Client: How can a nanobody cover a site where hydrophobic side chains lie among lysines, arginines and a histidine-bearing loop? The target is the fibronectin type-III domain of human leucine-rich repeat, immunoglobulin-like domain and transmembrane domain-containing protein 1.

Target: MVRSVKVVGDTYHSVSLVWKAPQAKNTTAFSVLYAVFGQHSMRRVIVQPGKTRVTITGLLPKTKYVACVCVQGLVPRKEQCVIFSTNEV

Starting nanobody: QVQLVESGGGLVQPGGSLRLSCAASRSLSDFLWVGWYRQAPGKERESVASHFSDGDTKYADSVKGRFTISRDNAKNTVYLQMNSLKPEDTAVYYCTTFDLRTQSGSWGQGTQVTVSS

The predicted pose of the binder on its target:
Amino acid sequence: MVRSVKVVGDTYHSVSLVWKAPQAKNTTAFSVLYAVFGQHSMRRVIVQPGKTRVTITGLLPKTKYVACVCVQGLVPRKEQCVIFSTNEV
Amino acid sequence: QVQLVESGGGLVQPGGSLRLSCAASRSLSDFLWVGWYRQAPGKERESVASHFSDGDTKYADSVKGRFTISRDNAKNTVYLQMNSLKPEDTAVYYCTTFDLRTQSGSWGQGTQVTVSS
């Protein structure tokens, strides 16, 4: 369902992600899960229906992360994840 | 549940090499990433190396260029090749995994690495 998750911008403390959700209803919310690469717990942000992008803030600089996007209530698949690094300060 | 069994630790002189192995009780393809952490006496557990399912890797700055993580999916085994070992590398090394489906990880019991003259 969610596909083509991409990074479209980042800074030293944030990342912007976009995705495609063909056939998603106007009432469909999304979960964005993220963590520092190699950490065991992921944080979650809920994205309101009608949006297929998000900016995540409060990230550490010069740090590798993984982020995954899925329909709210579902478990993300590995193909719905991207790896990115934040910039230096 | 997954069981992780580390081996290959021991006593080694500075400048020496060791290869750690971690045998997993399930296919490594089940995990978003697998990796190694270490804990030195009196210090917090820290990430050493991680291997993402698509082949991407991450290393702690203190081990870059000296340590290499790899995996053998046919044997369900993760490796850590440690070269140019320093006394500061002395620690218990833990194999660990992260399963995206359950959003949880598993830890091995650890293997001691001691770098001393």

Consultant: It has to bury nonpolar surface while leaving polar groups with partners or water. None of these binders has been made or assayed; structures and binding effects are predictions. Numbering is sequential along each chain, and substitutions always alter the nanobody's current lead.

Client: Take D56I+F98I. D56 forms a salt bridge with target K64 and touches I83; F98 rests on target H40 and M42.

Consultant: Predicted binding is greatly reduced, and no reliable pose emerges. Losing either the charge or the ring could contribute.

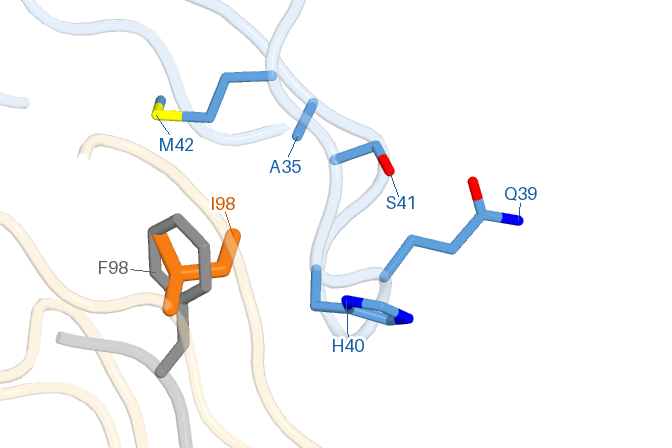
F98I near target H40 and M42, with the old side chain gray, the new orange and target residues blue. In every panel, a dashed line is a polar contact in that particular model; a bond that most other predictions lack is treated as absent in the text.

Client: And L32Q+S50I? L32 lies against target K78, S50 against target F37.

Consultant: The modelled interaction gets much weaker, with uncertain docking. Glutamine may be too polar there, or isoleucine too bulky.

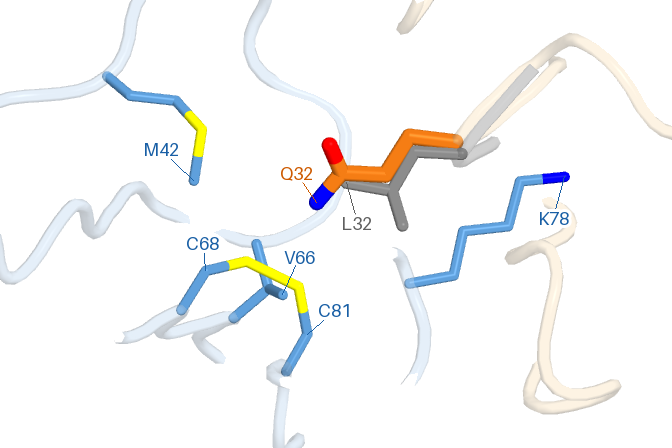
L32Q overlaid on the earlier pose, near target V66, C68 and K78.

Client: D54N+D56S removes two acids: D54 grazes target I83, and D56 pairs with target K64.

Consultant: This is expected to enhance affinity greatly, and becomes the current lead. N54 still grazes I83, while S56 only brushes target F37 and I83. The salt bridge appears dispensable, but these contacts don't explain the gain.

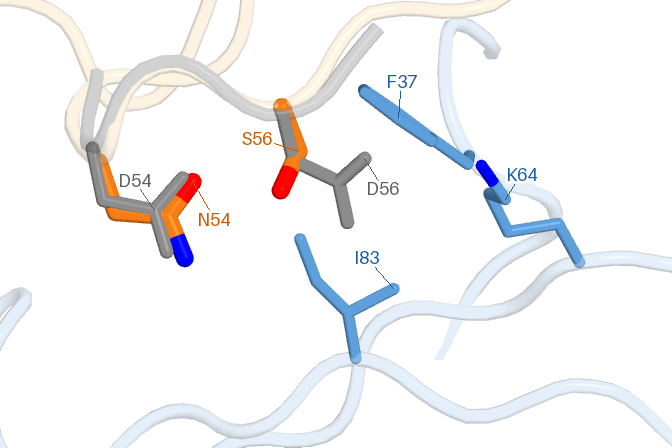
D54N+D56S beside target F37, K64 and I83.

Client: What about S29Q+S50N? S29 makes a backbone hydrogen bond to target K78; S50 meets target F37.

Consultant: The predicted effect is strongly negative. Both contacts persist, so the cause is unclear, though binder position 50 may have little spare room.

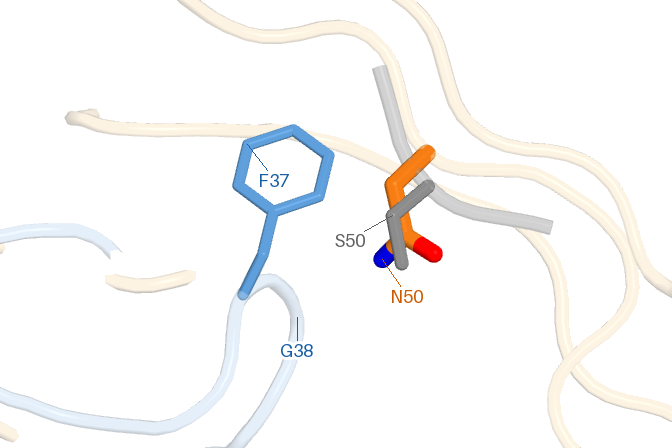
S50N beside target F37 and G38.

Client: K58I+F98H? K58 leans on target F37, and F98 on target H40 and M42.

Consultant: It underperforms in silico. I58 adds target K64 and I83; H98 hydrogen-bonds to the H40 backbone but loses M42. Binder F52 also leaves F37, so lost packing may outweigh the additions.

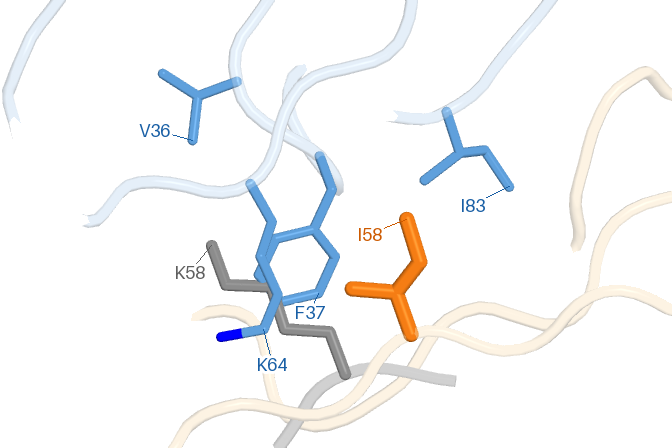
K58I among target F37, K64 and I83.

Client: Suppose those same residues change through K58I+F98L.

Consultant: Predicted binding is sharply reduced. I58 touches target F37 and K64, while L98 keeps target H40 but loses M42. With K58I shared, histidine's milder result suggests that a ring or its hydrogen bond helps.

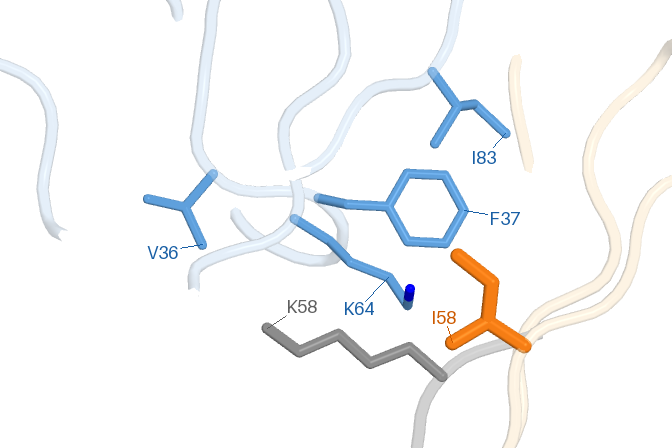
K58I near target V36, F37 and K64.

Client: How does F98Y+Q103L fare? F98 covers target H40 and M42; Q103 scarcely reaches target L33, H40 and P76.

Consultant: The modelled interaction gets stronger, making this the current lead. Y98 preserves both contacts, and L103 settles against target L33 and V75. Covering that hydrophobic patch plausibly helps, although neither substitution is isolated.

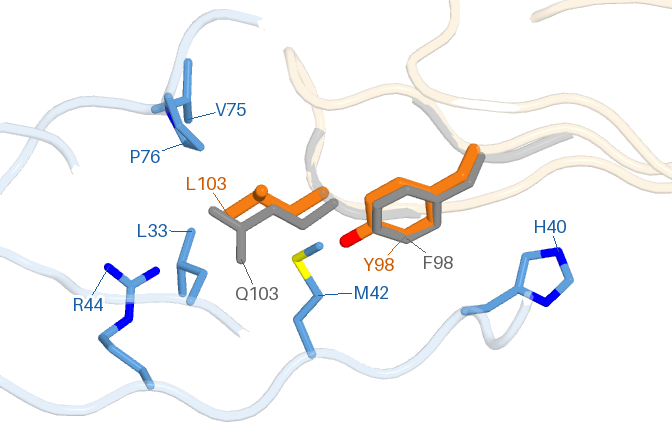
F98Y+Q103L with target L33, H40, M42 and V75.

Client: Consider S29N+F52G+L100I+G105P. On the target, S29 bonds to K78, F52 covers F37, V66 and I83, L100 spans P76 through K78, and G105 skims H40.

Consultant: The predicted effect is negative. N29 and I100 retain their contacts and P105 presses on H40, but G52 only brushes F37. Removing the ring may cost packing; binder T57 also loses its bond to target K64.

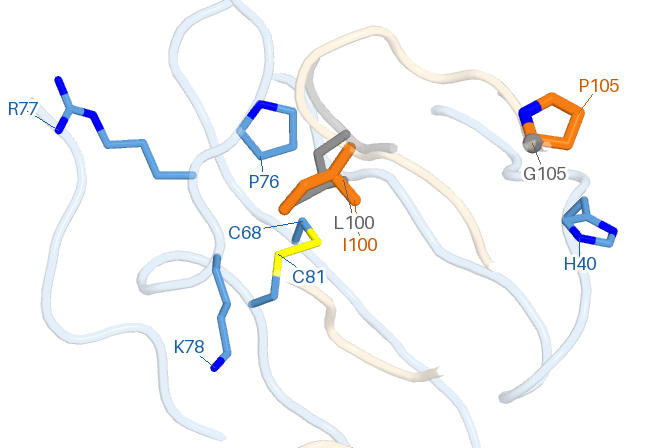
L100I+G105P near target H40, P76, R77 and K78.

Client: W33G+Y98L? W33 lies along target G38, Q39 and H40; Y98 meets target H40 and M42.

Consultant: It underperforms badly in silico, without a dependable pose. Removing two aromatics probably leaves that target loop poorly supported.

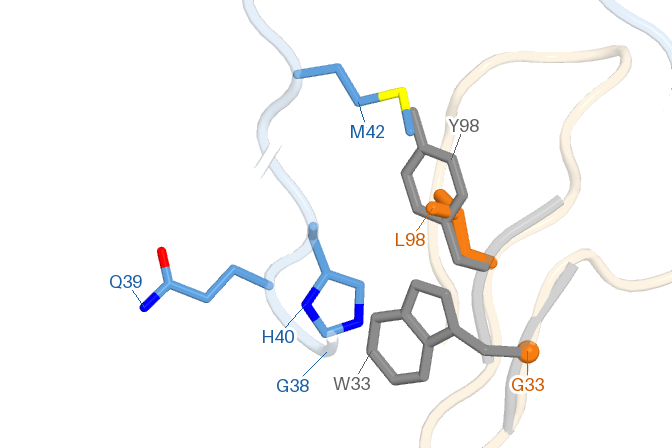
W33G+Y98L overlaid on the earlier pose, beside target G38, Q39, H40 and M42.

Client: What of L32Y+S53G+Y98D+L100V? L32 and, faintly, S53 touch target K78; Y98 covers target H40 and M42, and L100 target P76 through K78.

Consultant: This is expected to reduce affinity severely, and placement is unreliable. Burying an aspartate could be costly, but four substitutions obscure the cause.

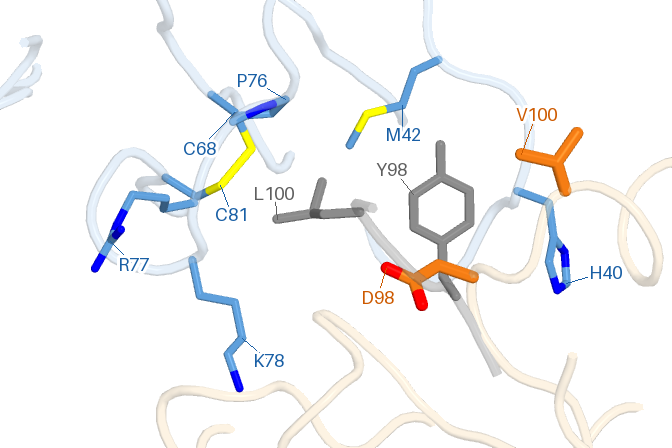
Y98D+L100V overlaid on the earlier pose, near target H40, M42 and K78.

Client: And S50R+S53Q? S50 adjoins target F37, while S53 just reaches target K78.

Consultant: Predicted binding is greatly reduced, with no settled arrangement. Arginine may crowd the F37 loop.

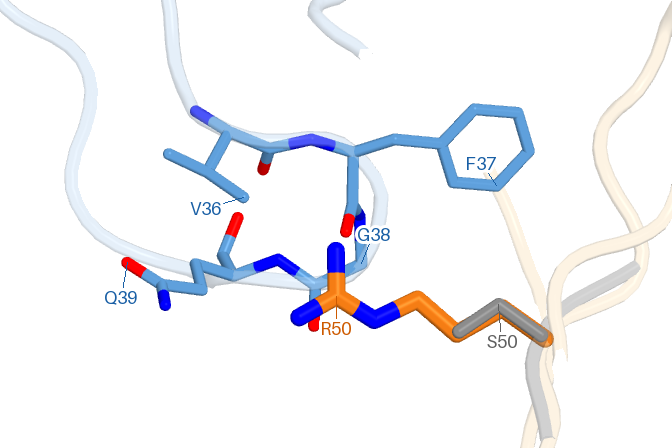
S50R overlaid on the earlier pose, beside target F37 and G38.

Client: L32Y+Y98W enlarges L32, beside target K78, and Y98, beside target H40 and M42.

Consultant: The modelled interaction gets far weaker, and its geometry is uncertain. Either larger side chain might exceed the available space.

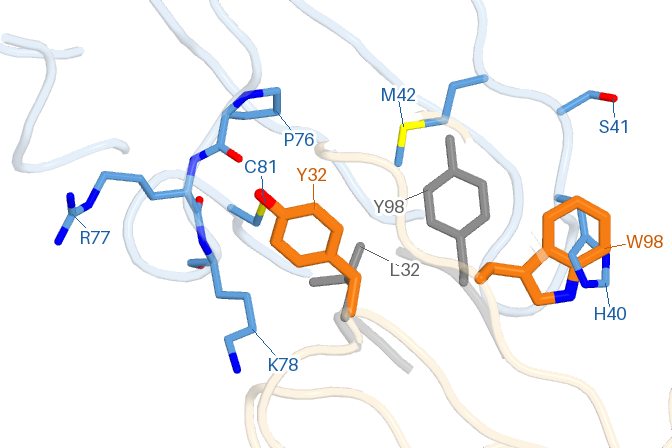
L32Y+Y98W overlaid on the earlier pose, near target H40, M42 and K78.

Client: S50G+L103F? S50 contacts target F37, and L103 target L33 and V75.

Consultant: The predicted effect is strongly negative, with no trustworthy pose. Glycine may loosen the support for F37, or phenylalanine may fit the patch poorly.

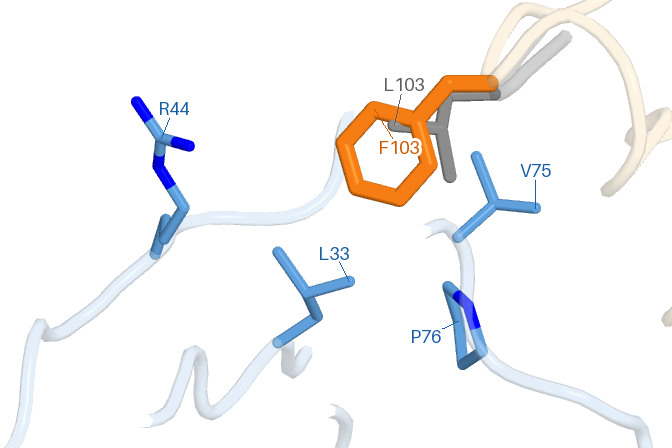
L103F beside target L33, V75 and P76.

Client: How about F31M+F52Y+T96R+L100S? On the target, F31 grazes K78, F52 covers F37, V66 and I83, T96 hydrogen-bonds to H40, and L100 spans P76 through K78.

Consultant: This variant underperforms heavily in silico and cannot be placed confidently. Arginine crowding H40 is one possible cause among several.

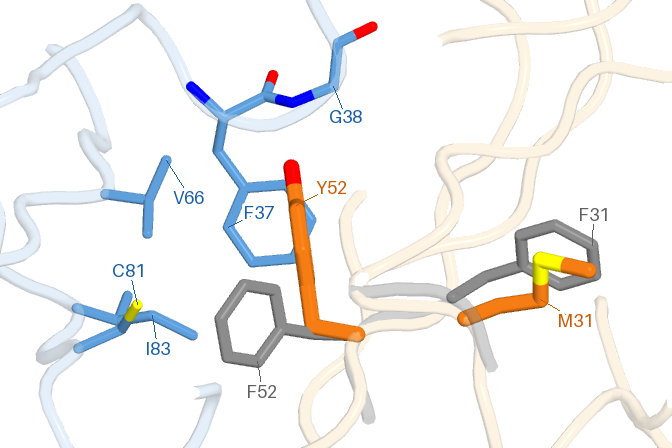
F31M+F52Y overlaid on the earlier pose, with target F37, V66 and I83.

Client: Take N54E+G55D+S56D+R101P. N54 brushes target I83, G55 has no stable partner, S56 now rests on target F37, and R101 skims target V75.

Consultant: Predicted binding is improved, and this becomes the current lead. E54 and D55 make no lasting contact, D56 meets I83, and P101 still skims V75. Binder L32 gains target V66, C68 and a backbone bond to K78, while binder S29 loses its bond. Added negative charge may suit this basic site, or proline may stiffen CDR3, though the earlier gain on removing acids argues against a simple charge rule.

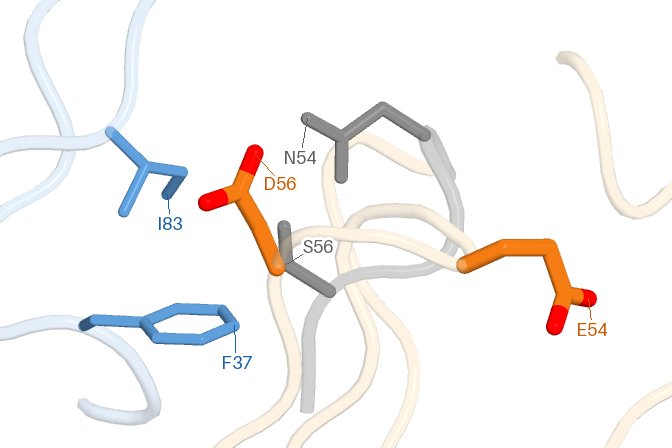
N54E+S56D near target F37 and I83.

Client: F52N+L103Q? F52 now touches target F37, K78, C81 and I83; L103 covers target L33, V75 and P76.

Consultant: Predicted binding is essentially unchanged, so the current lead stays. N52 keeps only F37, and Q103 hardly reaches L33 and P76. Regained contacts, including binder Y37 against target H40, may compensate. Neither replaced side chain seems indispensable here.

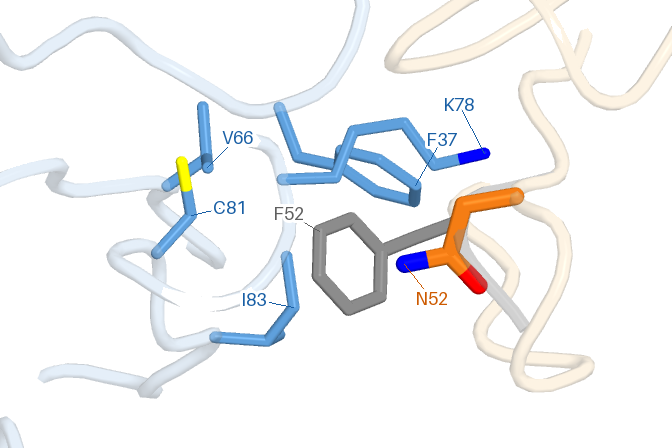
F52N with target F37, K78, C81 and I83.

Client: And W33Y+D56N+T97M+L103F? On the target, W33 spans F37 through H40, D56 touches I83, T97 makes a backbone bond to H40, and L103 covers L33, V75 and P76.

Consultant: This is expected to reduce affinity greatly. N56 and F103 keep their contacts. Y33 retains G38 and bonds to the Q39 backbone but loses F37 and H40, while M97 disengages. A looser hold on that loop is the likely reason.

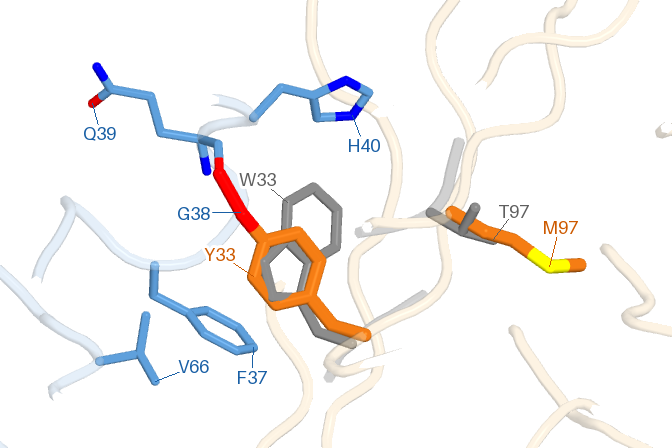
W33Y+T97M beside target F37, G38, Q39 and H40.

Client: Which design comes out best overall?

Consultant: The one carrying D54E+G55D+F98Y+R101P+Q103L, with D56 restored. It far outperforms the start in silico, with a confidently modelled interface.

Final sequence: QVQLVESGGGLVQPGGSLRLSCAASRSLSDFLWVGWYRQAPGKERESVASHFSEDDTKYADSVKGRFTISRDNAKNTVYLQMNSLKPEDTAVYYCTTYDLPTLSGSWGQGTQVTVSS

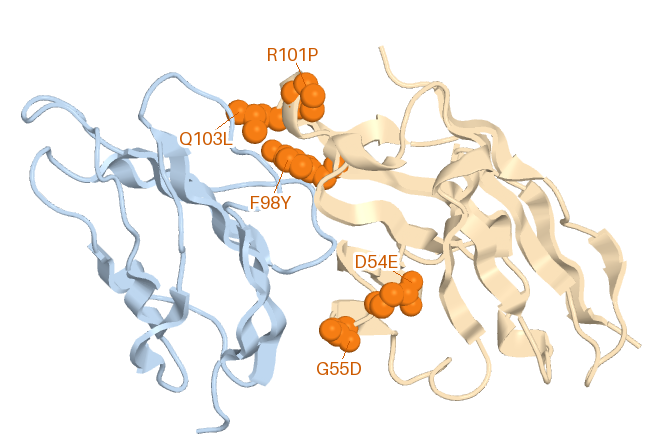
The final complex, with the target pale blue, the binder pale orange and side chains differing from the start as orange spheres.

Client: So what does this target want from a binder?

Consultant: The predictions favor enclosing the target loop from F37 to M42. On the binder, that means tryptophan at 33, tyrosine or phenylalanine at 98, serine at 50, and hydrogen bonds from Y37, K58, T96 and T97. Binder leucines at 32, 100 and 103 cover the neighboring nonpolar surface, although 52 and 103 can turn polar together. Acids at binder positions 54 to 56 are accommodated without a salt bridge.

The predictions disfavor shrinking binder W33, replacing S50, putting glutamine or tyrosine at 32, or phenylalanine at 103, and giving 98 an aliphatic, acidic or oversized side chain. Every variant combines substitutions, so these preferences remain inferences.